The starting design is a nanobody modelled against NosL, a nitrous oxide reductase accessory protein from Bacteroidota.

Target sequence: MDTQHAAEAVTDKGKAYVFDAIECMIQFKAGHADKDFALLLINDYAEAGTLKDATQATYLISSQVPSPMGAFLSGFSNPQDAEKMRAAKGGDLYSWAEIEKKISTTK

Starting nanobody: QVQLQESGGGLVQPGGSLRLSCSASGSIDSNYAMGWYRQALGKQRELVANIFNVDFPTYIDSVKGRFTISRDNAKNMVYLQMNSLKPEDTAVYFCNAKDSYAAIGEERYNYWGQGTQVTVSS

Co-folded model of the target and the binder:
């Protein structure tokens, strides 16, 4: 559907789960601690249709870059692309560790 | 299955405040992103504010600094505090719960309340 925000998680047993938003993949992972994931992949916003390692990407939250679930979250494999978008559209940048913590449910 | 019920709408003068409440059935702390949307007459429904957890609210630019979304998961409540209201904020406000952790191809729930009218008028 929205390829710029699509994400995919692949278990160590090879089962793939596809998401229309990065935040959904993060919540899915947090809610399935019983699963081990071999790959966590996001579409690079600047290069839609190309899946990149989510754990190595830079993330932008910007109200000027809408996303399907309303988190305004986009991922970039190249940090310079993320900074260019932030400069053009405003918002804040996050690492994978920071965005995962920000989105994951803390009880 | 989640059922949502909004309250707290009404008529208010420009510059006034209202607090909208949304009561959700069942637990919302582990499964749902909660949000407020609004629909003005003749317009499409638009996002106003969204909240994934108590530390992650997001807002559209036109309400940032004036509106505050919050959730109390122990009470299954979501709130929208609306300050410095403007005539442009006049709309029906809808509470929304989206299943935030289902994959594509799994059953994914997106629930809406019936809406509460907010009118900002002289």
């Amino acid at each position: 559907m929205d390829t710029q925000h699509a994400a995919e998680a692949v278990t160590d047993k090879g089962k793939a789960y596809v998401f229309d938003a990065i935040e959904c993949m993060i919540q899915f992972k947090a809610g399935h601690a019983d699963k081990d994931f071999a790959l966590l992949l996001i579409n690079d916003y600047a290069e839609a249709g190309t899946l990149k390692d989510a754990t190595q990407a830079t993330y932008l939250i910007s109200s000027q870059v809408p996303s399907p679930m309303g988190a305004f979250l986009s991922g970039f494999s190249n940090p310079q692309d993320a900074e260019k978008m932030r400069a053009a559209k405003g918002g804040d940048l996050y690492s994978w560790a920071e965005i995962e913590k920000k989105i994951s449910t803390t009880k | 299955q989640v059922q949502l019920q909004e309250s707290g709408g009404g008529l208010v003068q420009p510059g006034g405040s209202l607090r909208l409440s949304c009561s959700a059935s069942g637990s919302i702390d582990s499964n749902y992103a909660m949000g407020w949307y609004r629909q003005a007459l003749g317009k499409q429904r638009e996002l106003v504010a969204n909240i994934f957890n108590v530390d992650f609210p997001t807002y559209i630019d036109s309400v940032k600094g004036r509106f505050t979304i919050s959730r109390d998961n122990a009470k299954n409540m979501v709130y929208l505090q609306m300050n410095s209201l403007k005539p442009e904020d006049t709309a029906v406000y809808f509470c929304n719960a989206k299943d935030s952790y289902a994959a594509i191809g799994e059953e994914r729930y997106n629930y809406w309340g019936q809406g509460t009218q907010v009118t900002v008028s002289s």

Residues are numbered sequentially along each chain, not by an antibody scheme. The nanobody's CDR2 loop and nearby framework sit against the target loop from Met69 to Phe72, while CDR3 lies along the target's strand at Tyr17 to Phe19 and the helix that follows. Every pose and effect described here comes from structure prediction, and none has been confirmed by experiment. Each variant is compared with the parent sequence, the best design up to that point.

## Variant 1: position 100

Swapping serine 100 to isoleucine in CDR3 gives a predicted loss. Ser100 only grazes the target's Cys24, Gln27 and Met69. With the larger, branched side chain, the nanobody cannot be placed reliably, so the cause is unclear. The swap is dropped.

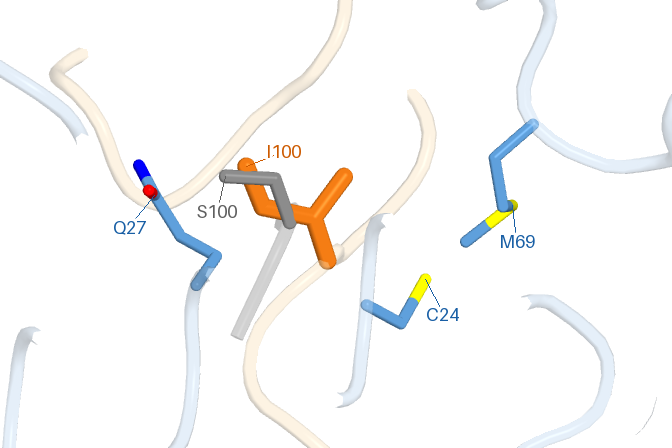
Serine 100 to isoleucine, with the old side chain in gray, the new one in orange and target residues Cys24, Gln27 and Met69 in blue. Each close-up shows one of several predicted models, with close polar atoms joined by dashes; a bond that most other predictions lack is treated as absent in the text.

## Variant 2: positions 101 and 102

Tyrosine 101 to isoleucine and alanine 102 to methionine, both in CDR3, together rank lower. Tyr101 rests against the target's Gln27, Phe28 and His32, while Ala102 just reaches its Phe19. The variant's pose is uncertain, neither swap can be singled out, and the parent sequence stands.

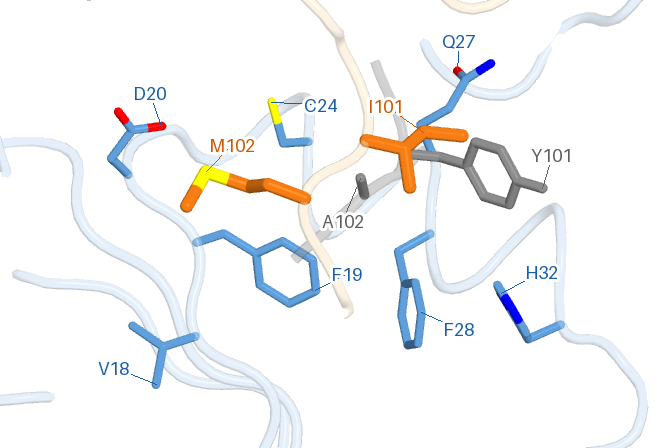
Tyrosine 101 to isoleucine and alanine 102 to methionine, near target Phe19, Gln27, Phe28 and His32.

## Variant 3: positions 52, 56 and 99

Phenylalanine 52 to isoleucine and phenylalanine 56 to leucine in CDR2, with aspartate 99 to valine in CDR3, come out behind in the prediction. Phe52 covers target Glu23, Met69 and Ala71, and Phe56 meets target Ile61, Ala71, Lys102 and Ile103; Asp99 hardly participates. Smaller aliphatic groups may cover this surface less well than rings, but no dependable pose confirms it. All three swaps are discarded.

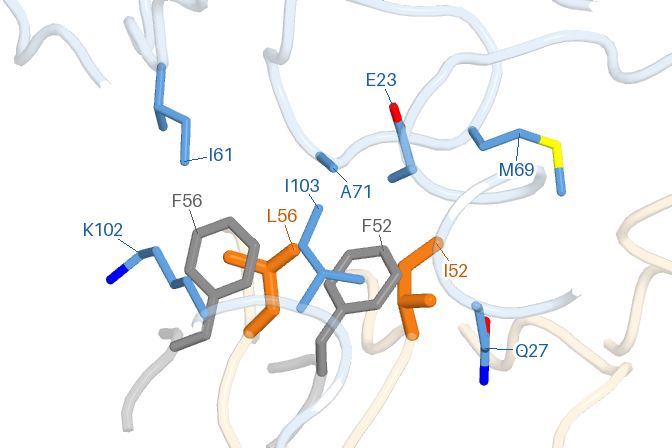
Phenylalanine 52 to isoleucine and phenylalanine 56 to leucine, near target Glu23, Ile61, Ala71 and Ile103.

## Variant 4: positions 100 and 101

Pairing serine 100 to isoleucine with tyrosine 101 to serine gives a predicted gain, and this becomes the parent sequence. Both new side chains lean on target Gln27, while the tyrosine's contacts with target Phe28 and His32 disappear. In CDR1, Ser30 and Asn31 gain hydrogen bonds to the same glutamine. Since Ile100 alone ranked lower, its effect seems to depend on its neighbour: a small residue at 101 may give it room.

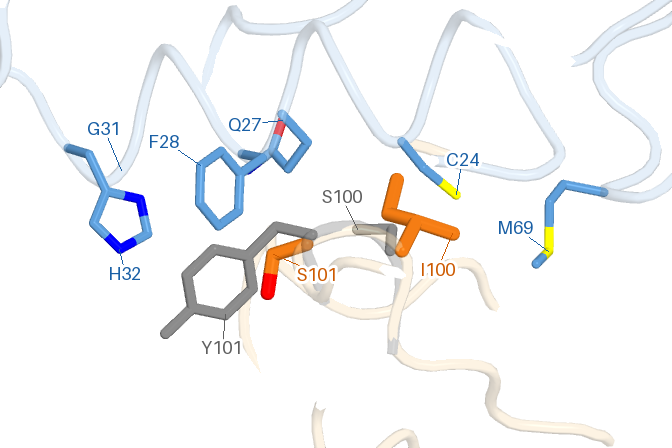
Serine 100 to isoleucine and tyrosine 101 to serine, near target Gln27, Phe28, His32 and Met69.

## Variant 5: positions 31 and 58

Asparagine 31 to glutamine in CDR1 and threonine 58 to tryptophan in CDR2 rank far lower and are dropped. Asn31 hydrogen-bonds to target Gln27, and Thr58 bonds to the backbone of target Gly70 while touching its neighbours Ala71 and Phe72. No clear pose emerges, though tryptophan is plausibly too bulky so close to that loop.

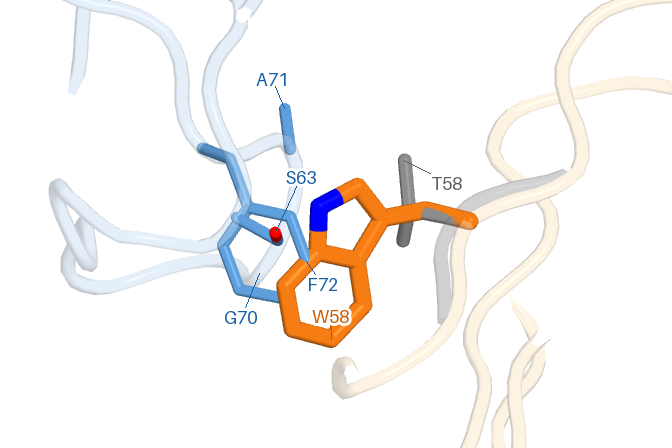
Threonine 58 to tryptophan, laid onto the parent's pose beside target Gly70, Ala71 and Phe72.

## Variant 6: positions 58 and 108

Threonine 58 to arginine with arginine 108 to asparagine is expected to reduce affinity sharply. A long, charged side chain replaces the compact one beside the target loop, and neutral asparagine cannot keep CDR3's salt bridge to target Asp20. Either could explain why the complex is poorly defined, and neither is kept.

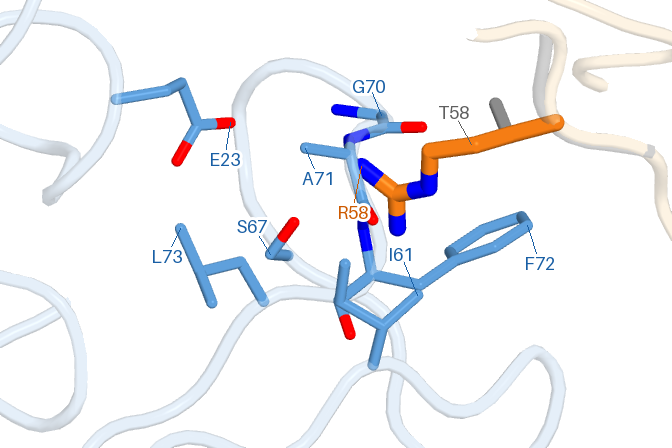
Threonine 58 to arginine, laid onto the parent's pose beside target Gly70, Ala71 and Phe72.

## Variant 7: positions 54, 102 and 104

Valine 54 to tyrosine in CDR2, with alanine 102 to phenylalanine and isoleucine 104 to leucine in CDR3, brings a large predicted loss. Val54 and Ala102 make little contact, but Ile104 lies along the target strand, pairing backbones with its Val18. Leucine suits strands less well than isoleucine, and the added rings may crowd the loops; without a reliable pose, both remain guesses. The parent sequence stays.

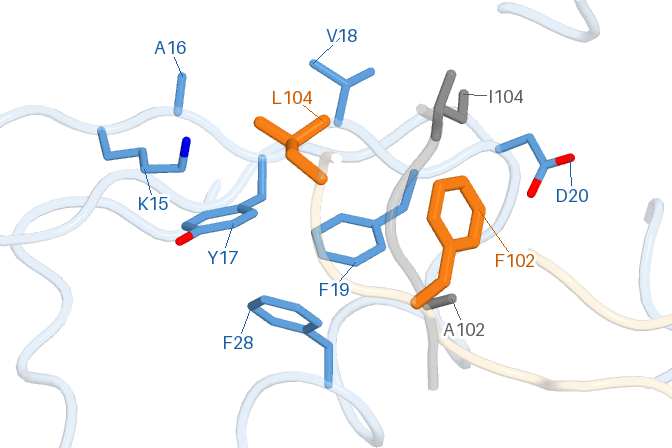
Isoleucine 104 to leucine and alanine 102 to phenylalanine, laid onto the parent's pose near target Val18, Phe19 and Asp20.

## Variant 8: position 56

Phenylalanine 56 to methionine ranks lower and is set aside. Methionine still reaches target Lys102 and Ile103 but loses target Ile61 and Ala71. Ile100 gains contact with target Met69, evidently without compensating. A broad ring seems to span this patch better than a thin, flexible chain.

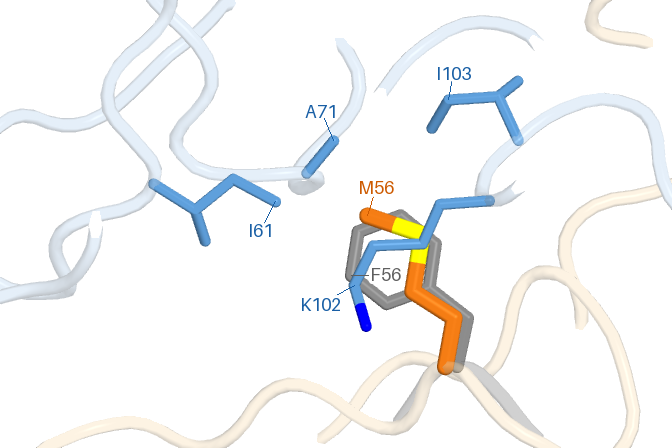
Phenylalanine 56 to methionine, among target Ile61, Ala71, Lys102 and Ile103.

## Variant 9: positions 54 and 100

With valine 54 to glutamate and isoleucine 100 to proline, the design comes out far behind in the prediction. Val54 has no stable contact, whereas Ile100 presses on target Gln27. Proline restricts the backbone and may distort CDR3, although the pose is too uncertain to tell. The variant is discarded.

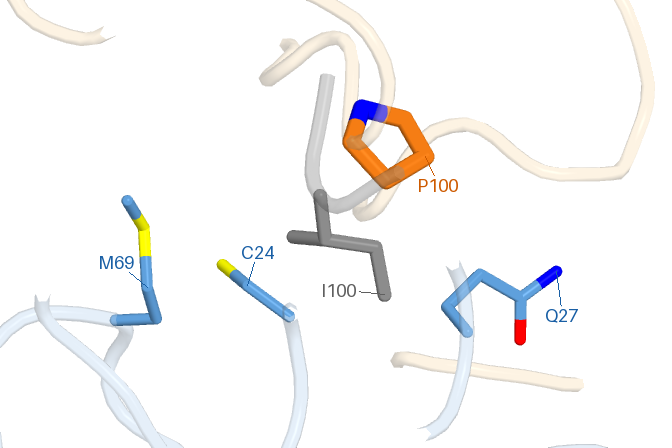
Isoleucine 100 to proline, laid onto the parent's pose beside target Cys24, Gln27 and Met69.

## Variant 10: position 52

On its own, phenylalanine 52 to isoleucine gives a predicted loss. The ring lies on target Gly70 and Ala71, and without it no convincing pose is found. Such small residues leave backbone exposed, which a flat ring probably covers better than a branched chain. Phe52 stays.

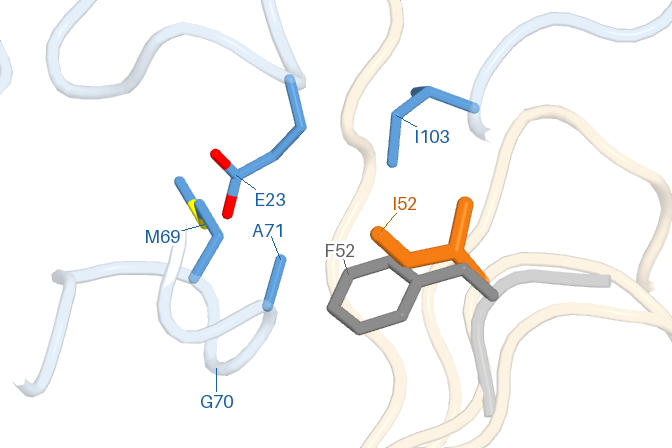
Phenylalanine 52 to isoleucine, beside target Met69, Gly70 and Ala71.

## Variant 11: positions 54, 59 and 108

Valine 54 to glutamate, tyrosine 59 to glutamine and arginine 108 to lysine are together expected to enhance affinity, and all enter the parent sequence. In CDR2, position 54 still lacks a lasting contact, and 59 still only brushes target Ser63 and Phe72. Lysine preserves the salt bridge to target Asp20, while Asn50 loses a hydrogen bond to target Gly70. These contacts do not explain the gain.

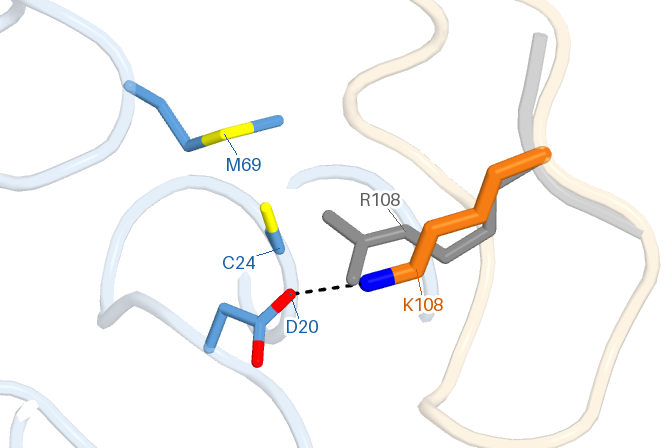
Arginine 108 to lysine, near target Asp20, Cys24 and Met69.

## Variant 12: position 58

Threonine 58 to valine ranks far higher and is carried forward. Valine has nearly the same shape, with a methyl in place of the hydroxyl. It gives up the hydrogen bond to target Gly70 and contact with target Ala71, but stays against target Phe72. Meanwhile the binder's Asn50 shifts its hydrogen bond from the backbone of target Met69 to that of Gly70. The likely benefit is a nonpolar partner for the target's ring, with the backbone still satisfied.

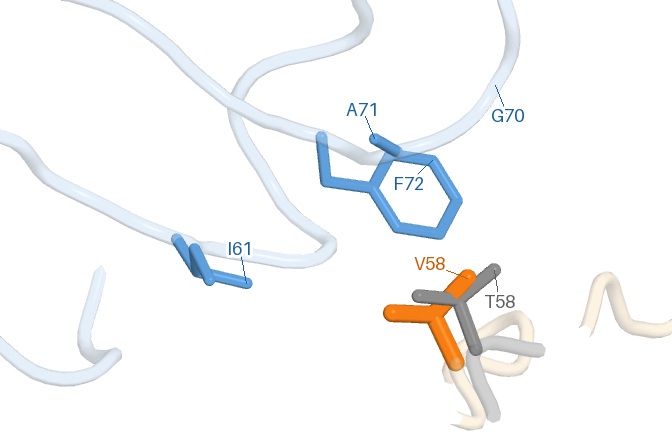
Threonine 58 to valine, beside target Gly70, Ala71 and Phe72.

## Variant 13: positions 52, 56 and 101

Phenylalanine 52 to leucine, phenylalanine 56 to tyrosine and serine 101 to asparagine produce a large predicted loss. Leu52 trades target Gly70 for Glu23, and Tyr56 adds a hydrogen bond to the backbone of target Ala71. Asn101 still touches target Gln27, but the binder's Asn31 loses its bond there. That loss or the missing ring at 52 may outweigh the new bond. None of the swaps is kept.

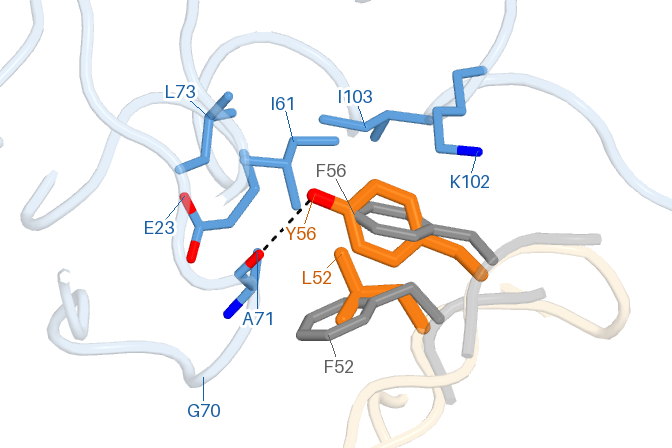
Phenylalanine 52 to leucine and phenylalanine 56 to tyrosine, near target Glu23, Ile61, Gly70 and Ala71.

## Variant 14: positions 100, 103 and 108

Isoleucine 100 to leucine, alanine 103 to proline and lysine 108 to arginine, all in CDR3, rank lower and are dropped. Leu100 keeps target Gln27 but loses target Met69. Pro103 adds target Phe28 to alanine's partners, Tyr17 and Phe19, and Arg108 retains the salt bridge. The lost packing or a stiffer loop may be responsible.

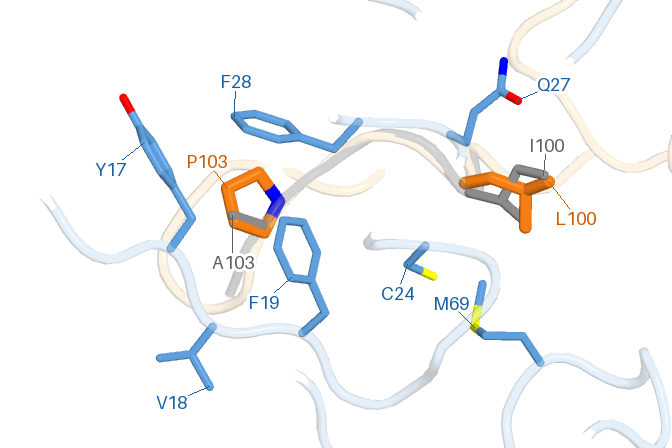
Alanine 103 to proline and isoleucine 100 to leucine, near target Tyr17, Phe19, Gln27 and Met69.

## Variant 15: positions 56, 103 and 108

Phenylalanine 56 to tyrosine, alanine 103 to leucine and lysine 108 to arginine come out far behind in the prediction. Yet Tyr56 bonds to the backbone of target Ala71, Leu103 reaches target Phe28, and Arg108 adds target Met69. The contacts do not account for the loss, a reminder that more contact need not mean a better fit. The parent sequence stands.

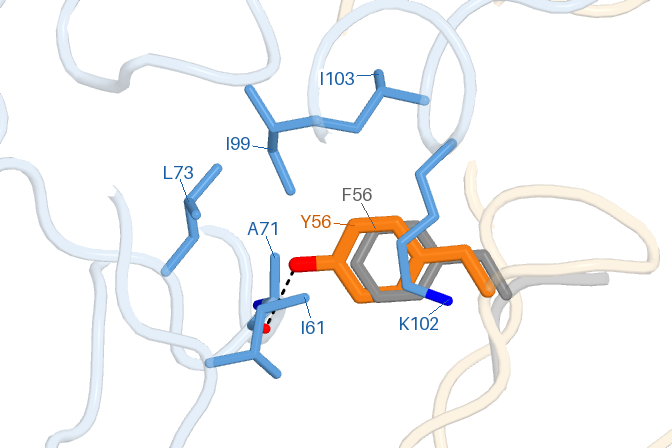
Phenylalanine 56 to tyrosine, among target Ile61, Ala71, Lys102 and Ile103.

## Variant 16: positions 52, 103 and 106

Phenylalanine 52 to valine, alanine 103 to leucine and glutamate 106 to arginine are expected to reduce affinity greatly. They remove the ring over target Gly70 and Ala71, add bulk against target Tyr17 and Phe19, and reverse a CDR3 charge at the interface's edge. No trustworthy pose separates these effects, and all are discarded.

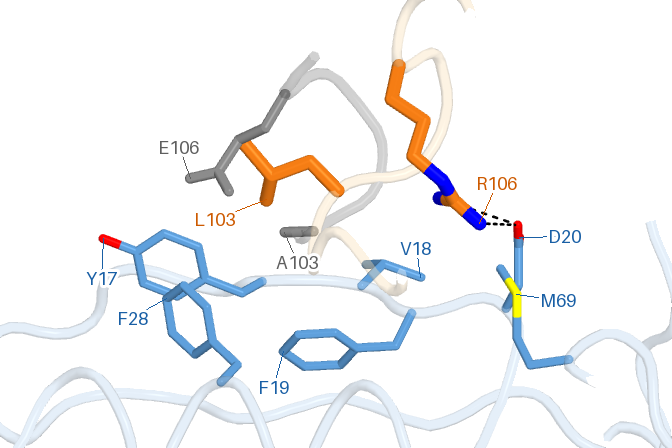
Alanine 103 to leucine and glutamate 106 to arginine, near target Tyr17, Phe19 and Phe28.

## What the predictions favor

The best design is variant 12, which ranks far higher than the start and carries Glu54, Val58, Gln59, Ile100, Ser101 and Lys108.

Final nanobody: QVQLQESGGGLVQPGGSLRLSCSASGSIDSNYAMGWYRQALGKQRELVANIFNEDFPVQIDSVKGRFTISRDNAKNMVYLQMNSLKPEDTAVYFCNAKDISAAIGEEKYNYWGQGTQVTVSS

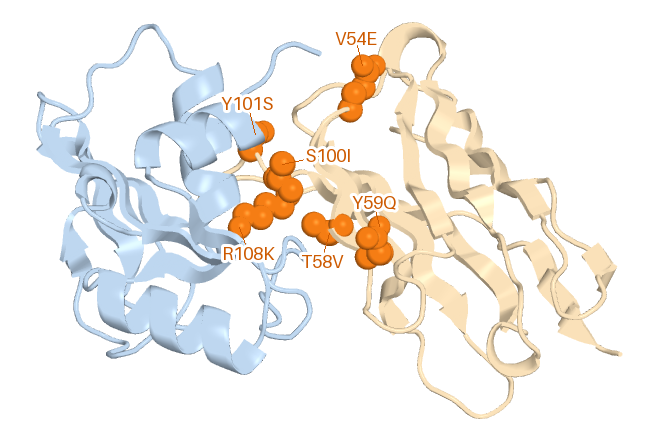
The final complex, with the target in pale blue, the binder in pale orange and side chains that differ from the start as orange spheres.

Against the target's Met69 to Phe72 loop and nearby Ile61 and Ile103, the predictions favor a nonpolar CDR2 face: phenylalanines at 52 and 56 and a compact valine at 58, each supported by a single swap. Beside them, Asn50 supplies a hydrogen bond to the target backbone. Around target Gln27, they favor Ile100 paired with a small Ser101, with hydrogen bonds from Ser30 and Asn31.

Along the target strand, the modelled interface uses a small Ala103, a branched Ile104 and a positive charge at 108 facing target Asp20, though these were varied only in combination. The predictions argue against replacing either CDR2 phenylalanine with a nonaromatic chain and, less certainly, against bulk at 58 or 103, tyrosine at 56 and proline at 100 or 103.